Side-chain replacements in a minibinder against a bacterial aldolase

The target is 2,4-dihydroxyhept-2-ene-1,7-dioic acid aldolase from Rhodobacterales.

Target sequence, possibly a single domain: MHSQLHDTGTFSTTHASRYLQQLCKHFGHKTEVQYDETAGTISLLMGPAQLRATDDQLEAVISAADAEGLSKARHIIDKHLERFAFREGFKAMDWQGPLPE

Starting sequence of the 75-residue minibinder: LSRLFYNILRAMRLLEEDPDGFDEEQLEDFAQAFRELIREEPGNARVYRREFRRFRRLRRRWRRHMRRNGPRPYW

Computed backbone of the complex, before any changes:
Amino acid sequence: MHSQLHDTGTFSTTHASRYLQQLCKHFGHKTEVQYDETAGTISLLMGPAQLRATDDQLEAVISAADAEGLSKARHIIDKHLERFAFREGFKAMDWQGPLPE
Amino acid sequence: LSRLFYNILRAMRLLEEDPDGFDEEQLEDFAQAFRELIREEPGNARVYRREFRRFRRLRRRWRRHMRRNGPRPYW
Repeated sequence: MHSQLHDTGTFSTTHASRYLQQLCKHFGHKTEVQYDETAGTISLLMGPAQLRATDDQLEAVISAADAEGLSKARHIIDKHLERFAFREGFKAMDWQGPLPE
Repeated sequence: LSRLFYNILRAMRLLEEDPDGFDEEQLEDFAQAFRELIREEPGNARVYRREFRRFRRLRRRWRRHMRRNGPRPYW
């Protein structure tokens, strides 16, 4: 219960705010989401995802209770970005690997 | 076939399965990408035009969906 795994992914892009809002809008039909142009939180089943957008980077911090949940959360983010960012040829964020917090 | 074409096909599946994350600007990005492929790779244009026709049908369906469920103006 106290132990949560985290991972941080980054995606260098000049369209970070657009993708953040697309992710949040998409998931807002499925779960609790709060967001603006630069930050967002999505309550994924396995744990919250925190998004931040700057002029040149999208950052996602995901959380889960175990490695399987974290893997699923990575896949969810990567899969949707692959489709929203199709013109940039996105395949996956640059995930750092699981980090305890 | 072009990497862009592969990416478009993957994105079209999400558009078809879960349209609410897309907006009109991004749909125009799809159309522009198809036109670029046809212009730049005439040897593959028949394949690209076939999928572009499929995209146009999906776009019509998407537009009907958005009119019924309008993300914004009315409520």

Every structure and every effect on binding described here is predicted by computation rather than measured.

The first variant has tryptophan in place of Asp29, in the binder's second helix. The aspartate forms a salt bridge with target Arg18, rests against target Phe86 and Arg87, and makes a backbone hydrogen bond to the latter. Predicted binding is reduced, and the starting design stands. The variant cannot be placed reliably on the target, but a bulky, uncharged ring probably suits this arginine-flanked spot poorly.

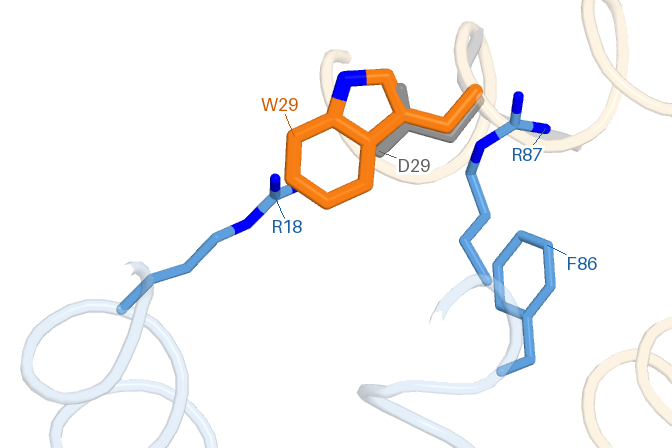
Tryptophan (orange) in place of Asp29 (gray), overlaid on the earlier pose, with target Arg18, Phe86 and Arg87 in blue. Throughout, dashed lines are the polar contacts of just the one model drawn; the text goes by what most predictions agree on, which may be fewer bonds.

Serine in place of Tyr74 alters the binder's C-terminal tail, where the tyrosine makes no lasting contact with the target. Predicted binding improves, making this the best design so far. The serine only grazes target Lys30 and His80, but the binder shifts. Among other changes, its Asp18 gains a salt bridge to target Lys79, while its Asp29 loses the one to target Arg18. The benefit may therefore be indirect.

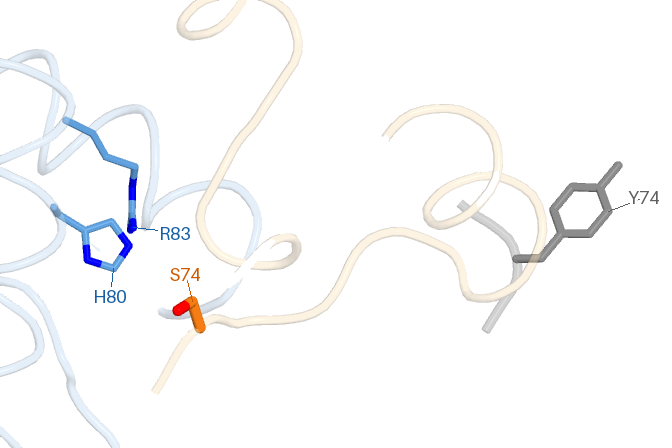
Serine in place of Tyr74, shown in the new pose with target His80 and Arg83.

With Ser74 carried forward, the next variant has leucine in place of Trp75. This terminal tryptophan lies against target Phe27, Lys30, Thr31, Leu44, Leu45 and Ile76. The replacement reduces predicted binding and is dropped. Leucine finds no stable hold, and binder Pro73 parts from target Lys30, suggesting that the smaller side chain cannot cover this largely hydrophobic patch.

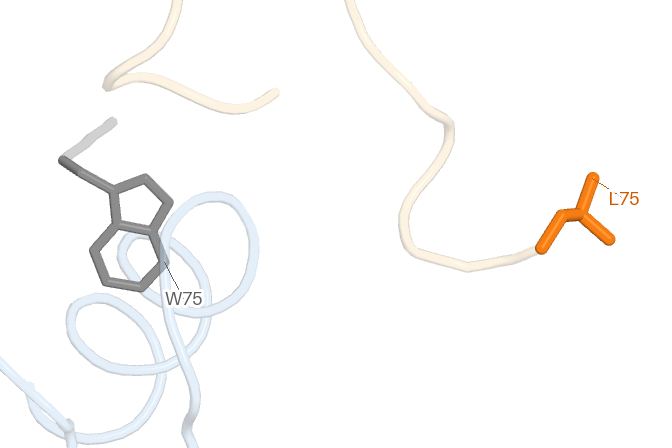
Leucine in place of Trp75, shown in the new pose with no target residue near enough to draw.

In the first helix, serine in place of Asn7 removes an amide that hydrogen-bonds to the backbone of target Phe86 and Arg87 and touches target Gly89. Predicted binding is reduced, so asparagine stays. Serine merely brushes Phe86 and Gly89, and the binder moves, losing salt bridges to target Lys79 and Lys25. The hydroxyl probably falls short of the target backbone.

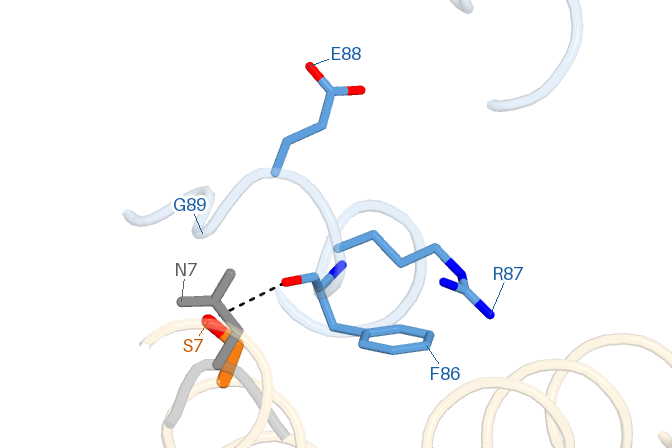
Serine in place of Asn7, beside target Phe86, Arg87, Glu88 and Gly89.

Glutamine in place of Asn7 keeps the amide group that meets the target backbone and lengthens the side chain by one carbon. Predicted binding is greatly reduced, and the variant is set aside. No dependable bound arrangement emerges. Together with the serine result, this suggests that the site needs an amide at just the reach of asparagine.

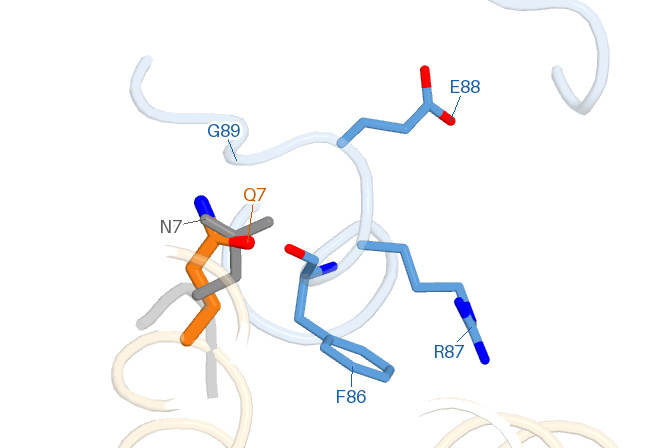
Glutamine in place of Asn7, beside target Phe86, Arg87, Glu88 and Gly89.

Next comes leucine in place of Gln26, in the second helix. The glutamine lies against target Arg83 and Phe84 and hydrogen-bonds to the backbone of Arg83. Predicted binding is greatly improved, and the variant becomes the best design so far. Leucine gives up the hydrogen bond but keeps both neighbors and reaches target Phe86, while binder Leu14 regains contact with Arg83. Burying a nonpolar side chain against these aromatic rings apparently outweighs the lost polar bond.

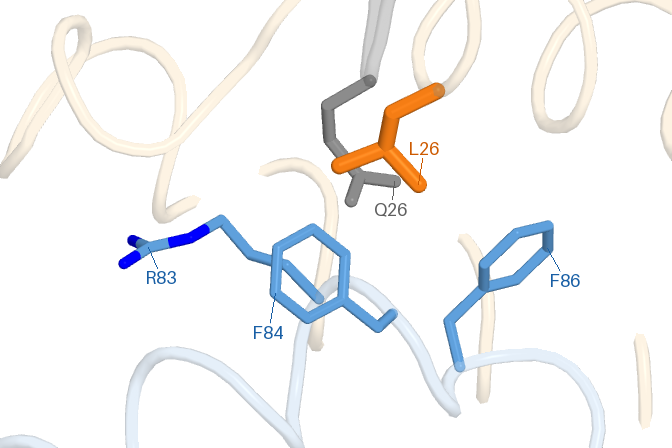
Leucine in place of Gln26, with target Arg83, Phe84 and Phe86.

In the loop between the first two helices, leucine in place of Phe22 removes a ring that rests on target Arg83. The result is a large reduction in predicted binding, and phenylalanine is retained. Leucine makes no persistent contact, and binder Leu14 also leaves Arg83, although contacts form elsewhere. A flat aromatic face may pair with arginine in a way that a branched chain cannot.

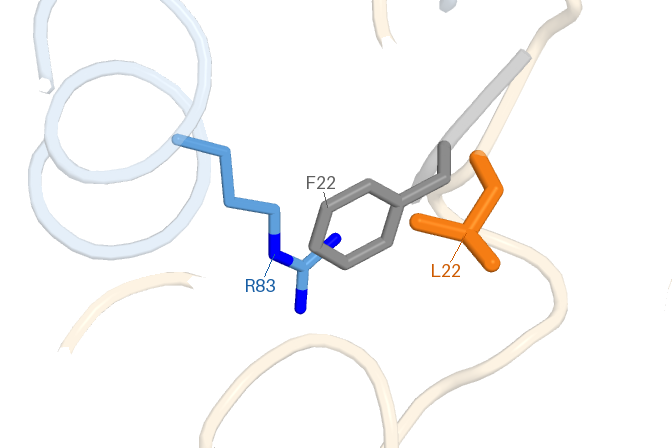
Leucine in place of Phe22, near target Arg83.

Alanine in place of Leu26 trims the second-helix side chain that spans target Arg83, Phe84 and Phe86. Predicted binding is reduced, and leucine remains. The methyl group has no steady partner on the target, which implies that this position needs reach as well as nonpolar character.

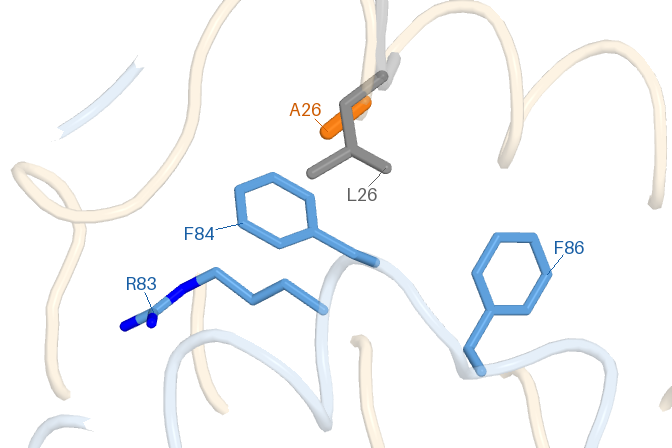
Alanine in place of Leu26, with target Arg83, Phe84 and Phe86.

Another tail variant has phenylalanine in place of Trp75. In the best design so far, which now carries Leu26, the tryptophan has no settled contact with the target. Predicted binding is about the same, and tryptophan is kept. Phenylalanine does not settle either. The contrast with leucine may reflect a preference for aromatic rings, or simply a tail that now has less contact to lose.

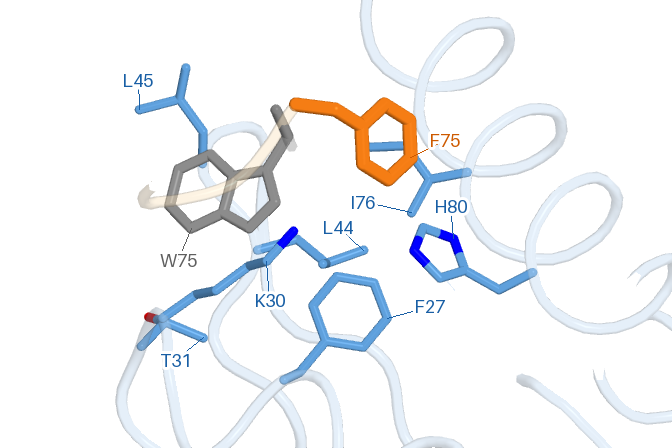
Phenylalanine in place of Trp75, with target Phe27, Lys30, Thr31, Leu44, Leu45, Ile76 and His80.

Isoleucine in place of Pro73 changes another tail residue that currently lacks a stable partner. This leaves predicted binding essentially unchanged, and the replacement is not adopted. Isoleucine makes only glancing contact with target Lys30, probably too little to matter.

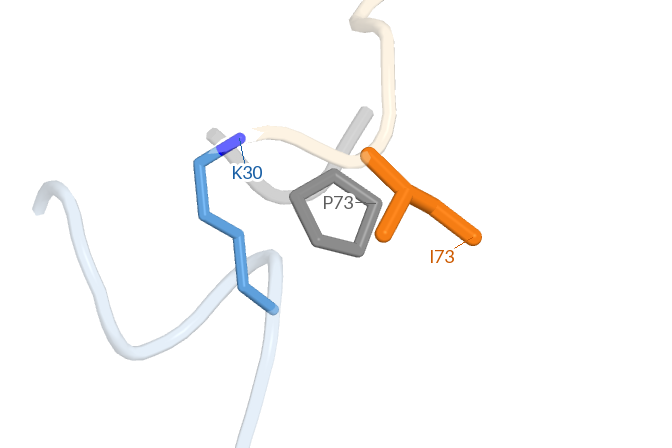
Isoleucine in place of Pro73, near target Lys30.

Phenylalanine in place of Pro73 puts a larger side chain at the same unengaged position. Again predicted binding hardly changes, and proline stays. The ring does lie against target Lys30, but binder Arg10 loses a hydrogen bond to the backbone of target Phe90. These effects may cancel, or contact with the flexible lysine may be worth little.

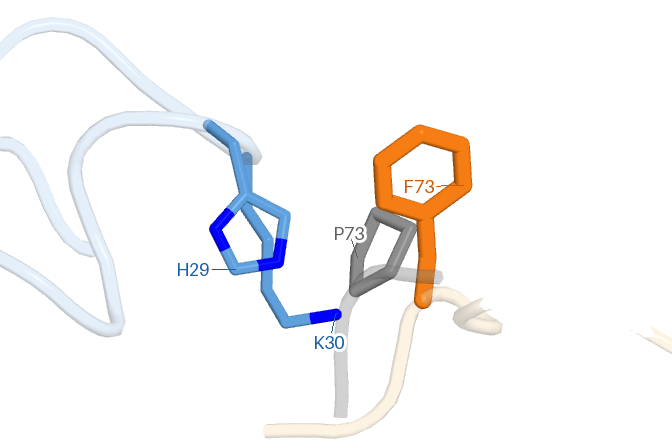
Phenylalanine in place of Pro73, near target His29 and Lys30.

Back in the first helix, phenylalanine in place of Ile8 enlarges a side chain that touches target Phe86. Predicted binding is sharply reduced, so isoleucine is kept. The new ring still meets Phe86, but binder Leu26 no longer does. The extra bulk seems to crowd out a useful neighbor.

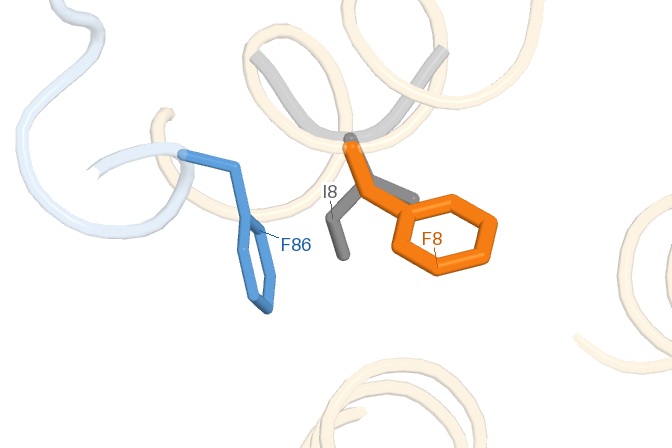
Phenylalanine in place of Ile8, beside target Phe86.

Glutamate in place of Asp29 lengthens the second-helix acid, which at this stage touches target Phe86 and holds target Arg87 by a salt bridge and a backbone hydrogen bond. There is no appreciable change in predicted binding, and aspartate remains. Glutamate pairs with target Arg18 instead and still touches Phe86, though binder Leu26 loses that ring. Trading one arginine for another appears roughly neutral.

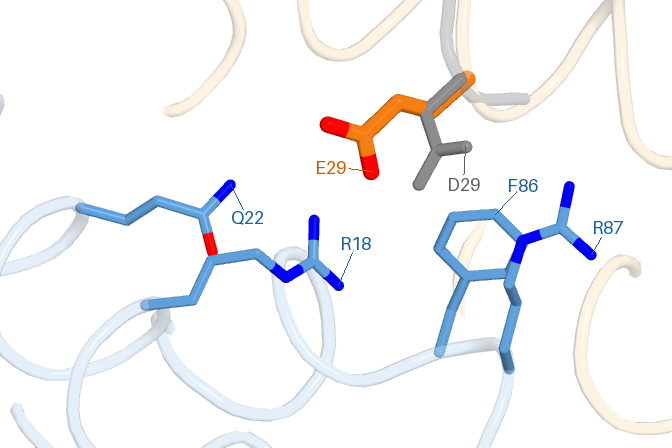
Glutamate in place of Asp29, with target Arg18, Gln22, Phe86 and Arg87.

The next variant has asparagine in place of Arg10, in the first helix. The arginine forms a salt bridge with target Glu82, lies along target Lys91 and hydrogen-bonds to the backbone of target Gly89 and Phe90. Predicted binding is reduced, and the variant is dropped. Asparagine manages only a hydrogen bond to Glu82, presumably lacking the charge and length to do more.

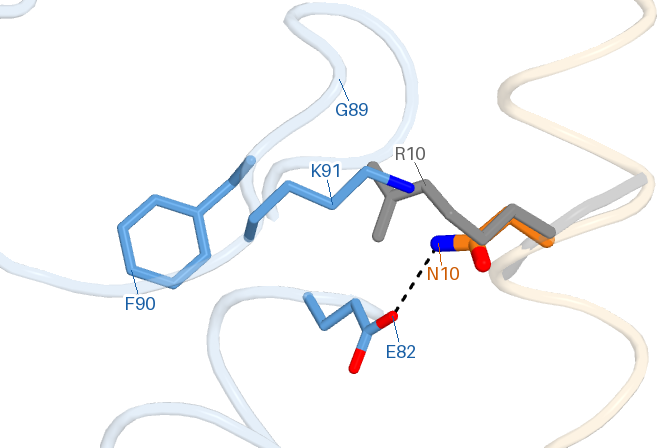
Asparagine in place of Arg10, with target Glu82, Gly89, Phe90 and Lys91.

Serine in place of Gly21 adds a side chain to a loop residue whose backbone hydrogen-bonds to target Arg83. This greatly reduces predicted binding, and glycine stays. Serine touches target His80 and Arg83, but the hydrogen bond disappears and binder Leu14 leaves target Glu82. Since other contacts form, the losses do not fully explain so large an effect. The loop may need a backbone shape that glycine adopts most easily.

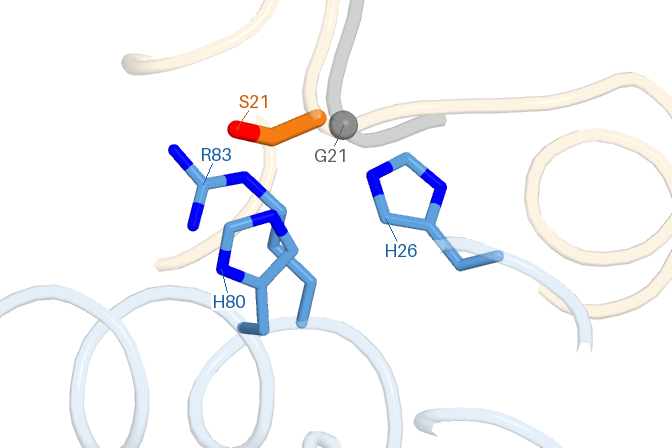
Serine in place of Gly21, with target His26, His80 and Arg83.

Isoleucine in place of Phe30 exchanges a second-helix ring that leans on target Phe86 for a smaller, branched group. Predicted binding is improved, giving a new best design so far. Isoleucine keeps the contact, binder Ala11 now reaches Phe86 too, and binder Trp75 meets target Lys30. Binder Asn7 loses its contact with target Gly89, and binder Gly21 its bond to target Arg83. Less bulk may let the helices close more snugly around Phe86.

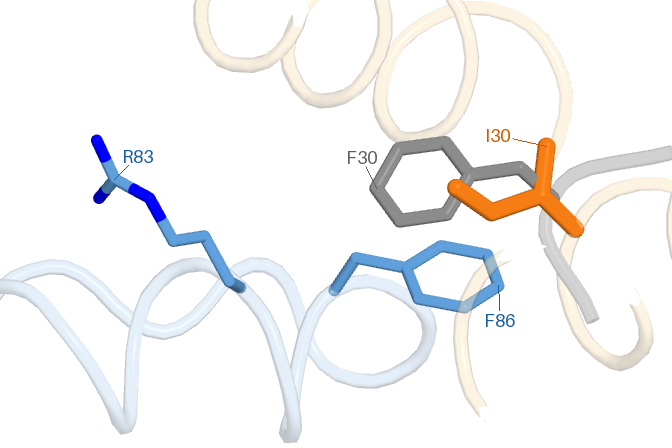
Isoleucine in place of Phe30, with target Arg83 and Phe86.

With Ile30 carried forward, valine in place of Phe22 again alters the loop residue resting on target Arg83. Predicted binding is much reduced, and the replacement is discarded. Valine fails to engage the target, binder Leu26 loses target Phe84, and binder Glu25 loses its salt bridge to target Lys25. As with leucine, the likely cause is the missing aromatic face.

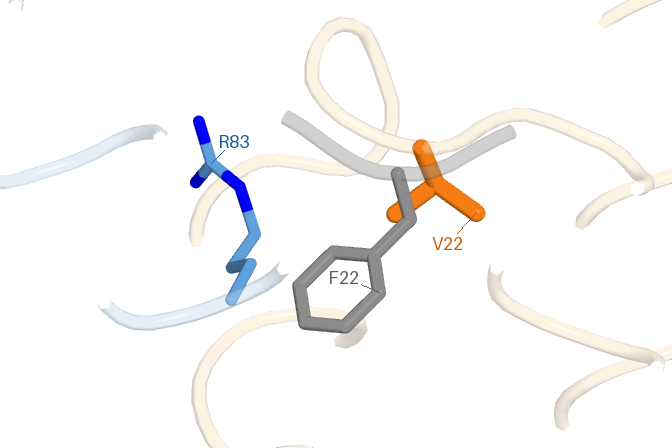
Valine in place of Phe22, near target Arg83.

The best design overall has leucine in place of Gln26, isoleucine in place of Phe30 and serine in place of Tyr74. Its predicted binding is greatly improved over the start, and its interface is modelled with confidence.

Final sequence: LSRLFYNILRAMRLLEEDPDGFDEELLEDIAQAFRELIREEPGNARVYRREFRRFRRLRRRWRRHMRRNGPRPSW

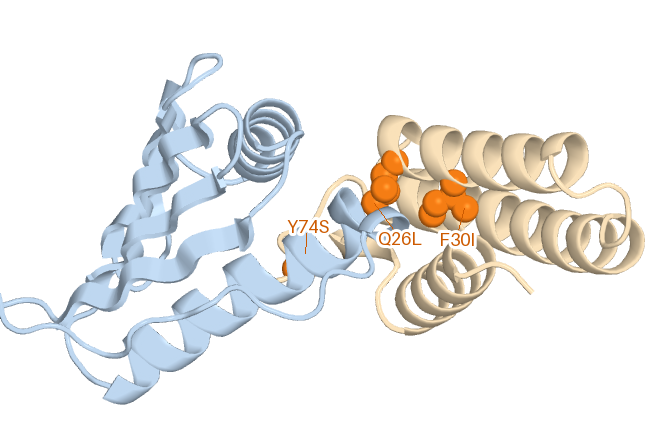
The final complex, with the target pale blue, the binder pale orange and the side chains that differ from the start as orange spheres.

The predictions favor a binder that surrounds target Phe86 with nonpolar side chains of modest size, here Ile8, Ala11, Leu26 and Ile30, with the leucine also covering target Arg83 and Phe84. In the binder's loop, they favor glycine at 21 and an aromatic ring at 22, facing target Arg83. At the rim, they favor asparagine at binder position 7 for the target backbone, arginine at 10 for target Glu82, and either acid at 29 for a nearby target arginine. The tail's role is less certain, though serine is preferred to tyrosine at 74, and binder Trp75 covers the patch around target Phe27 in the final model. The predictions argue against bulky rings at binder positions 8, 29 and 30, a polar or very small residue at 26, aliphatic replacements at 22 or 75, and changes of reach at 7 or 10.